Designing an antibody Fv against a DUF504 domain-containing protein from Chloroflexota

Target sequence: MAYSVIVHLMNEDPLLAETERLPEPGDVTMTLSHARRRDGRRPHYLTQGITEIILPMHRVSFIEVVPDEKEEEEEVVFYRD

Starting heavy-chain and light-chain variable domains: VH: QVQLVQSGAEVKKPGESVKVSCKASGYTFSITATHWVRQAPGQGLEWMGWIIAVWPDKQYNEKFKGRVTITADKSTSTAYMELSSLRSEDTAVYYCARRTYALDYWGQGTTVTVSS VL: DIQMTQSPSSLSASVGDRVTITCKASQNIDKELAWYQQKPGKAPKLLISSANSLQSGVPSRFSGSGSGTDFTLTISSLQPEDFATYFCQQLLSLPLTFGQGTKVEIK

Backbone model:
Amino acid sequence: MAYSVIVHLMNEDPLLAETERLPEPGDVTMTLSHARRRDGRRPHYLTQGITEIILPMHRVSFIEVVPDEKEEEEEVVFYRD
Amino acid sequence: QVQLVQSGAEVKKPGESVKVSCKASGYTFSITATHWVRQAPGQGLEWMGWIIAVWPDKQYNEKFKGRVTITADKSTSTAYMELSSLRSEDTAVYYCARRTYALDYWGQGTTVTVSS
Amino acid sequence: DIQMTQSPSSLSASVGDRVTITCKASQNIDKELAWYQQKPGKAPKLLISSANSLQSGVPSRFSGSGSGTDFTLTISSLQPEDFATYFCQQLLSLPLTFGQGTKVEIK
């Protein structure tokens, strides 16, 4: 199951990406898929044709985990009798 | 399965406005940029602008500045493009597309016809 | 703005032919170039990103090459389903811009 994340970096704009696994305590790296800027472009330092990167955690300020986007209210059937 | 489904064809008169919707599914819409591209009959492709819903953030092609408005609704995973003060030259098929590096998935297109 | 110029504007070819389409950028775009296929009445379909990276599900007879300003799309053995219009697009800077298209016709 992939997670959608906003990875806030030290001294640069955030990366938007997917990751198969969220960081755990003690992890020194994380793997990102399709790391991109807000308009969808490749960050200038990524080699063309590469879609996965391993990011050192010391480059990370904090990470926002974006909730899965699903149809609203389907899971509250019990409220309607 | 990644899908973008656009609203239906529109027939408009000069001076009116049109608003095209683009509903995304199969991916996290809020952190994925949506771009708008149009194609006049028998012509090439013309970029109009982009939006990302999470903050949000957007930019327009200067050619359309003042006439185009792009918005997004995170709760419905839907992007919108509104073009005002329509002219006959605005007759085209309007596409939304997601960008993950390239424009990898496109909506089916919305035909807008502007005629007297 | 970065202009993208394709050549030829159209070509006629037979099934089995090797087809080459070129795209020239008005300034250096490194490998920030995509190729799209469009059939009549349909949306464009991404074939190649980053000049030479084949999109998943696209037949291996399609290939891309080039860097800087000169780029090529090659179809090694043309199939009946490949008759379409092909567009290149630069993705380096806004506004995103497309080549004028190359129509590939049977004959």

The site combines target strand residues S4 to I6 and L16 to E18 with loop residues, including much of H34 to P43, Q48 to I50, and V66. Numbering is sequential along each chain. All structures and binding effects here are computed, not measured, and may be mistaken. Each round alters the incumbent, the best design so far.

Round 1. Problem: Heavy-chain Y101, in CDR-H3, lies against target H34, A35, R36, R41 and R42 and hydrogen-bonds to the backbones of A35 and G40. What follows from Y to F at position 101? Solution: A large predicted loss, with no reliable binding arrangement found. Phenylalanine lacks only the hydroxyl, so that group's bond to A35 is probably an anchor.

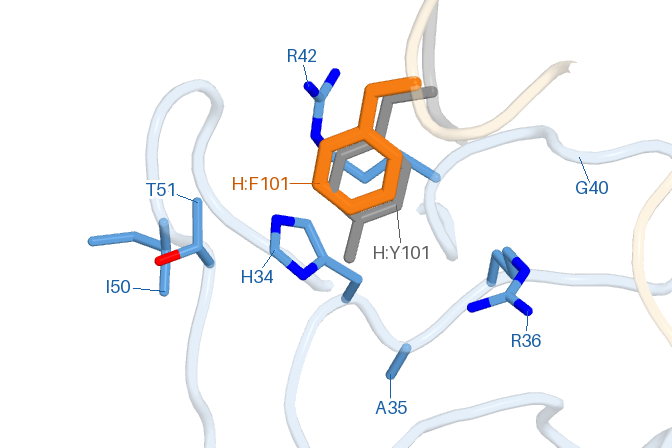
Heavy-chain Y to F at position 101, with the old side chain gray, the new one orange, and target residues including A35, R36 and R42 blue. The close-ups each come from a single predicted structure, whose polar contacts are dashed; the text counts only contacts that most of the models share.

Round 2. Problem: Heavy-chain H35 hydrogen-bonds to the backbone of target D39, while light-chain S50 bonds to R42 and contacts Q48. What happens with H to R at heavy-chain position 35 plus S to A at light-chain position 50? Solution: Predicted binding is far weaker, and the placement becomes uncertain. Arginine may be too long for the histidine's space, but neither change is tested alone.

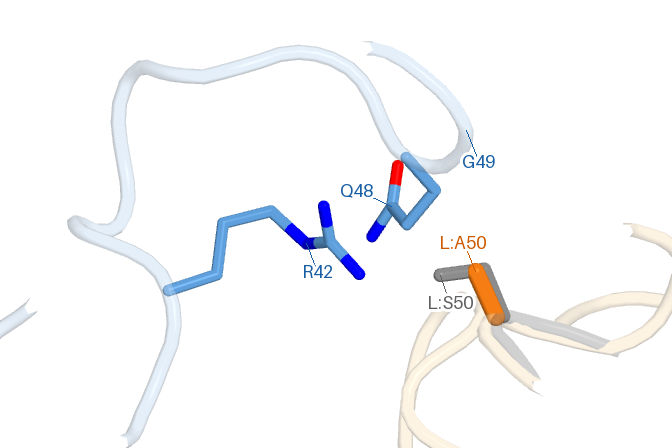
Light-chain S to A at position 50, overlaid on the earlier pose near target R42, Q48 and G49.

Round 3. Problem: Heavy-chain V54 rests on target I6, and light-chain S53 grazes G49. How does V to I at heavy-chain position 54 fare alongside S to I at light-chain position 53? Solution: Predicted affinity increases, and the pair enters the incumbent. Light-chain I53 sits against G49, heavy-chain I54 brushes I6 and V66, and heavy-chain T28 leaves E69. Added nonpolar surface may help, though the credit cannot be divided.

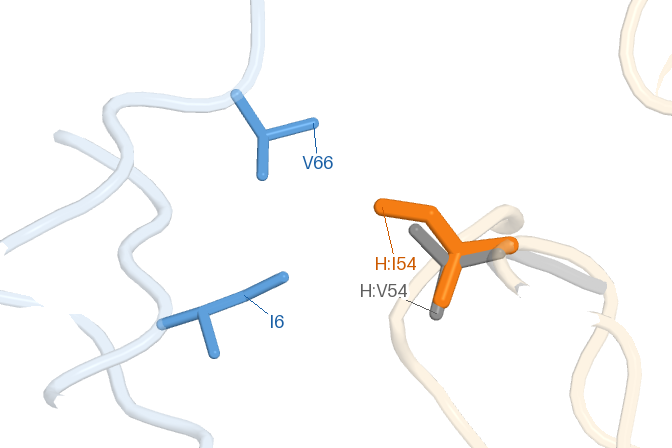
Heavy-chain V to I at position 54, beside target I6 and V66.

Round 4. Problem: Heavy-chain I31, in CDR-H1, nestles among target S4, I6, L16 and V66, its backbone bonded to R36. What does I to A at position 31 do? Solution: It is predicted to diminish binding sharply. Alanine keeps only V66, and although heavy-chain T28 also reaches V66, CDR-H3 loses contacts with H34, G40 and R41. A methyl group seems too small for this largely hydrophobic patch.

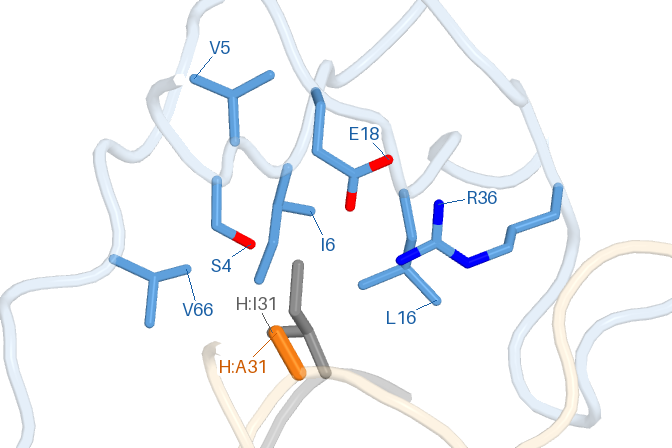
Heavy-chain I to A at position 31, among target S4, I6, L16 and V66.

Round 5. Problem: Heavy-chain W55, in CDR-H2, covers target I6, L16 and R38. What is the effect of W to F at position 55? Solution: Predicted affinity is much lower. Phenylalanine touches the same residues, so the contacts leave the drop unexplained.

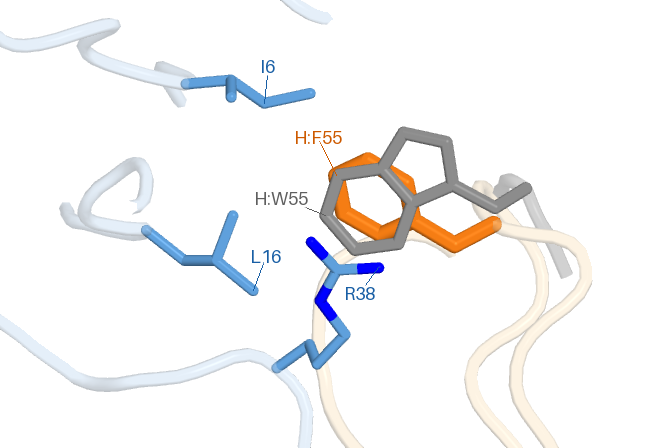
Heavy-chain W to F at position 55, with target I6, L16 and R38.

Round 6. Problem: Heavy-chain Y101 lines the target's H34 to R42 loop, bonding to A35 and G40. What comes of Y to W at position 101? Solution: The predicted loss is large. Tryptophan still bonds to A35 and touches R42, but meets I50 and T51 in place of its other partners. Heavy-chain I31 also loses its bond to R36. Together with round 1, this suggests that tyrosine's shape and hydroxyl both matter.

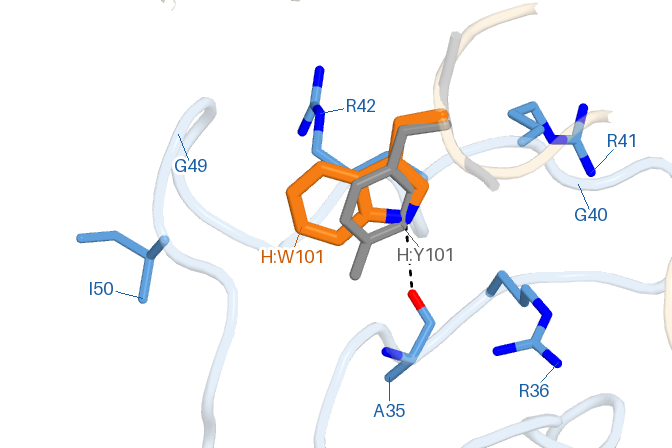
Heavy-chain Y to W at position 101, near target A35, R42 and I50.

Round 7. Problem: Heavy-chain T32 makes only glancing contact with target R36 in the incumbent. How does T to N at position 32 turn out? Solution: Predicted affinity decreases. Asparagine hydrogen-bonds to R36, but heavy-chain T100 leaves H34, heavy-chain Y101 loses its G40 bond, and light-chain S50 leaves Q48. The new bond apparently fails to repay these disturbances.

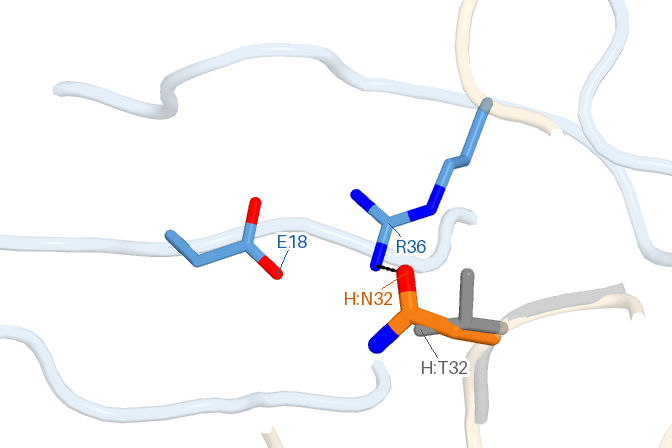
Heavy-chain T to N at position 32, with target E18 and R36.

Round 8. Problem: Heavy-chain I54 lightly touches target I6 and V66. What happens with I to L at position 54? Solution: Predicted binding is much weaker, and no trustworthy pose emerges. Leucine matches isoleucine in size, but valine and isoleucine both branch next to the backbone, which may help shape CDR-H2.

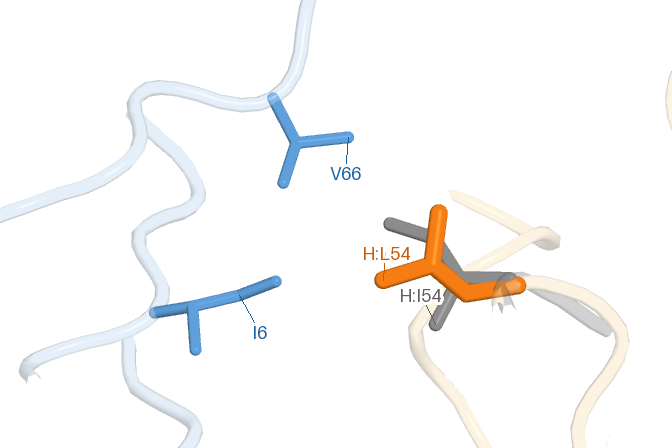
Heavy-chain I to L at position 54, beside target I6 and V66.

Round 9. Problem: Heavy-chain W55 spans target I6, L16 and R38. What follows from W to L at position 55? Solution: The change is predicted to boost binding and is carried forward. Leucine retains only R38, but heavy-chain I31 gains V5 and heavy-chain I54 settles onto I6. Removing a rigid ring may let these neighbours fit more closely. Smaller size alone is no explanation, given phenylalanine's result.

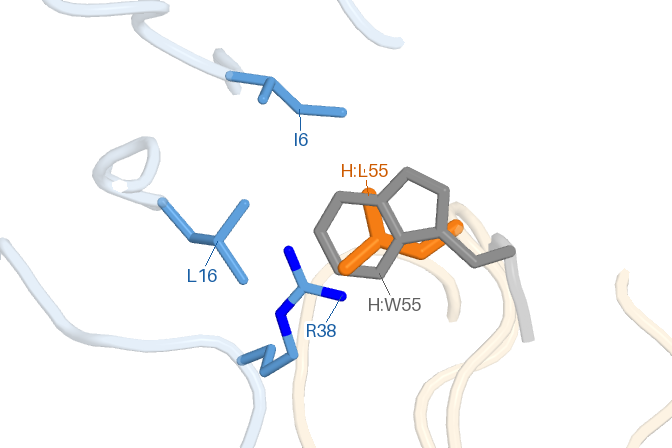
Heavy-chain W to L at position 55, with target I6, L16 and R38.

Round 10. Problem: Heavy-chain T100, in CDR-H3, leans on target H34. What does T to E at position 100 bring? Solution: A large predicted loss. Glutamate forms a salt bridge with R36, but the pose shifts: the heavy chain gains contacts along L16 to E18 and gives up others at S4 and V5. The charge pair may pull the antibody out of a better fit.

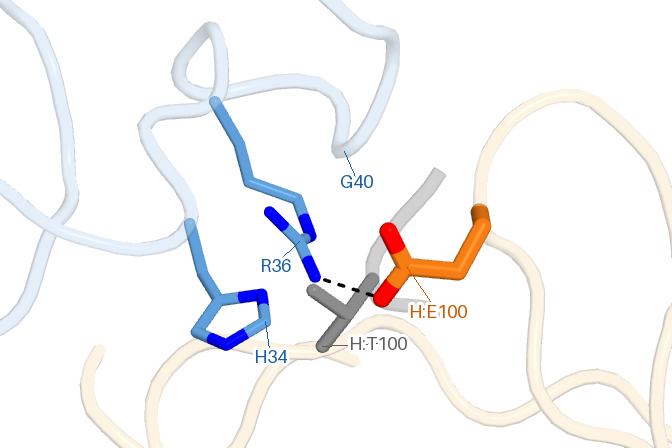
Heavy-chain T to E at position 100, near target H34, R36 and G40.

Round 11. Problem: Heavy-chain T28, in CDR-H1, touches and hydrogen-bonds to target S4. How does T to V at position 28 compare? Solution: Predicted affinity is essentially unchanged, and the incumbent stays. Similarly shaped valine keeps the contact without the bond, suggesting that this hydroxyl contributes little.

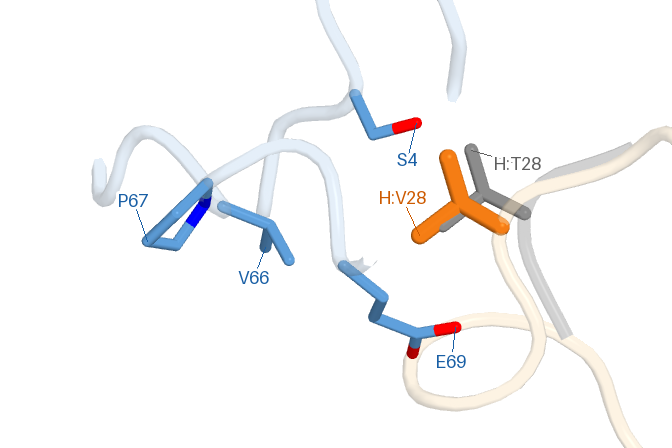
Heavy-chain T to V at position 28, near target S4, V66 and E69.

Round 12. Problem: Heavy-chain R99, in CDR-H3, forms a salt bridge with target D39 and lies along G40 and R41. What results from R to D at position 99? Solution: Predicted affinity decreases steeply. Aspartate still touches G40 and pairs with R41, but the D39 bridge is gone. Bringing a negative charge near D39 probably costs more than the new pair returns.

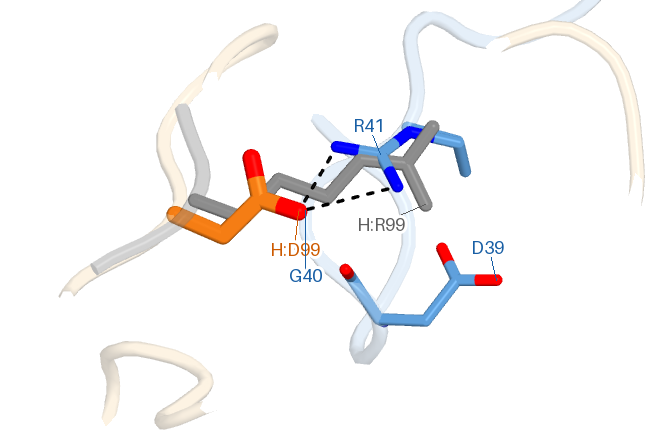
Heavy-chain R to D at position 99, with target D39, G40 and R41.

Round 13. Problem: Light-chain S50, in CDR-L2, now contacts just target Q48. What is the effect of S to G at position 50? Solution: A predicted gain, and glycine joins the incumbent. It only skims Q48, while the backbone of light-chain K31 gains a hydrogen bond to that residue. Removing the side chain plausibly allows a closer approach.

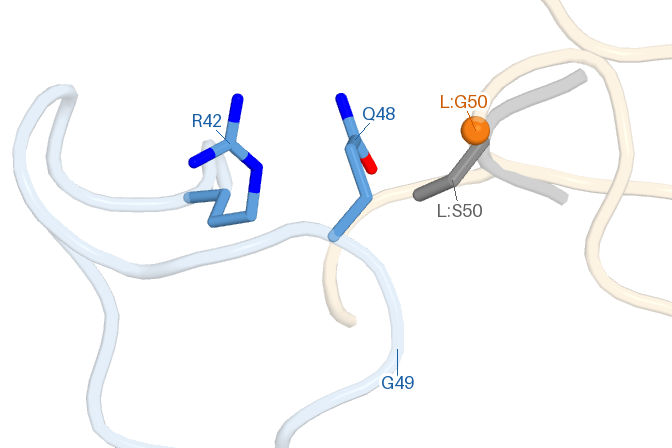
Light-chain S to G at position 50, with target R42, Q48 and G49.

Round 14. Problem: Heavy-chain I52 rests against target R38, and light-chain G50 skims Q48. What happens with I to W at heavy-chain position 52 and G to R at light-chain position 50? Solution: Predicted binding is far weaker, with no dependable model of the complex. Both changes add bulk, and the arginine brings positive charge near target R42, so either or both could be responsible.

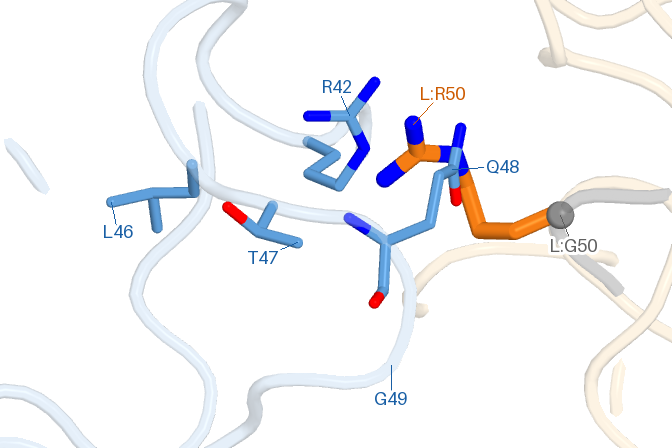
Light-chain G to R at position 50, overlaid on the earlier pose near target R42, Q48 and G49.

Round 15. Problem: Heavy-chain I31 contacts target S4, V5, I6, L16 and V66, with a backbone bond to R36. How does I to Q at position 31 fare? Solution: Predicted affinity is far lower. Glutamine keeps S4, L16 and R36 and bonds to the backbones of V5 and A17, but loses I6 and V66. Polar bonds seem a poor substitute for hydrophobic burial here.

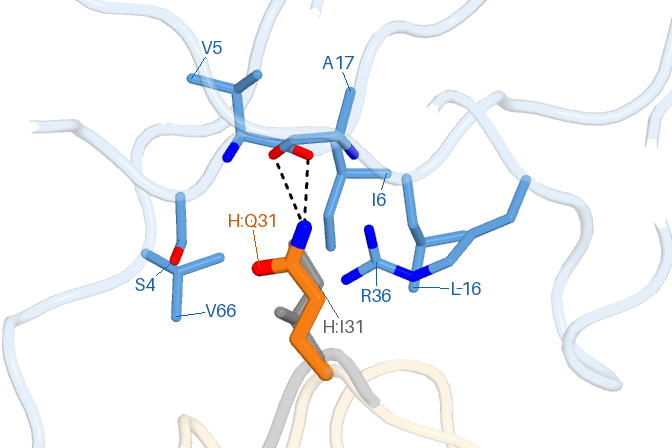
Heavy-chain I to Q at position 31, among target V5, I6, L16 and A17.

Round 16. Problem: Light-chain G50 sits just within reach of target Q48. What comes of G to V at position 50? Solution: This is predicted to diminish binding greatly. Valine presses against R42 and Q48, and light-chain K31 gains a bond to Q48, yet CDR-H3 loses contacts with H34, G40 and R41. The side chain may act as a wedge, consistent with glycine's advantage over serine.

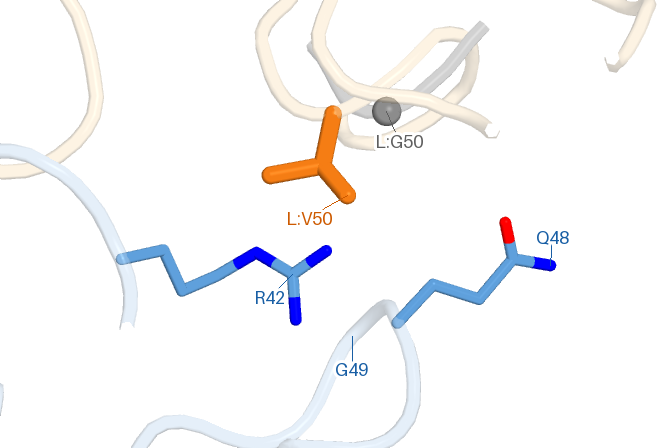
Light-chain G to V at position 50, with target R42, Q48 and G49.

Round 17. Problem: Heavy-chain I31 occupies the patch formed by target S4, V5, I6, L16 and V66. What does I to Y at position 31 do? Solution: The result is a large predicted loss. Tyrosine bonds to S4 and E18 and touches L16, but abandons V5, I6, V66 and R36, while heavy-chain T28 loses S4. Like alanine and glutamine, it appears unable to reproduce isoleucine's compact nonpolar fit.

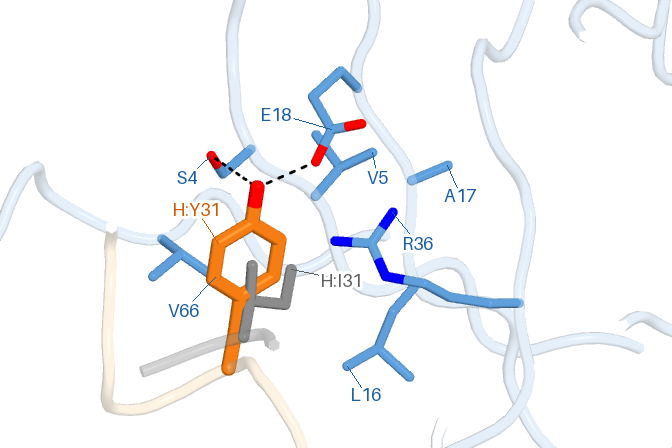
Heavy-chain I to Y at position 31, near target S4, L16 and E18.

The best design overall comes from round 13, and its predicted binding is far stronger than the starting design's. It carries heavy-chain I54 and L55 with light-chain G50 and I53.

Final sequences: VH: QVQLVQSGAEVKKPGESVKVSCKASGYTFSITATHWVRQAPGQGLEWMGWIIAILPDKQYNEKFKGRVTITADKSTSTAYMELSSLRSEDTAVYYCARRTYALDYWGQGTTVTVSS VL: DIQMTQSPSSLSASVGDRVTITCKASQNIDKELAWYQQKPGKAPKLLISGANILQSGVPSRFSGSGSGTDFTLTISSLQPEDFATYFCQQLLSLPLTFGQGTKVEIK

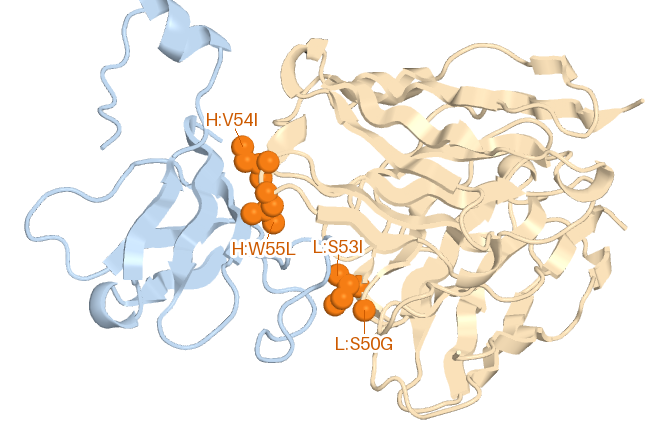
The final complex, with the target pale blue, the antibody pale orange, and side chains that differ from the start as orange spheres.

For this target, the predictions favor a medium-sized hydrophobic side chain, isoleucine, at heavy-chain position 31 against V5, I6, L16 and V66. Nearby, they favor isoleucine over leucine at heavy-chain position 54 and leucine over aromatic rings at 55. On the target's H34 to R42 loop, they favor tyrosine at heavy-chain position 101, threonine at 100, and arginine at 99 facing D39. Heavy-chain W50, I52 and D57 surround R38, heavy-chain H35 bonds to D39, and light-chain E32 pairs with R42, though none is tested alone. Near Q48 and G49, the models prefer glycine at light-chain position 50 and accommodate isoleucine at 53. Heavy-chain position 28 accepts threonine or valine.

The predictions argue against bulk at light-chain position 50, acidic residues at heavy-chain positions 99 and 100, and new hydrogen bonds or salt bridges that come at the expense of the existing fit.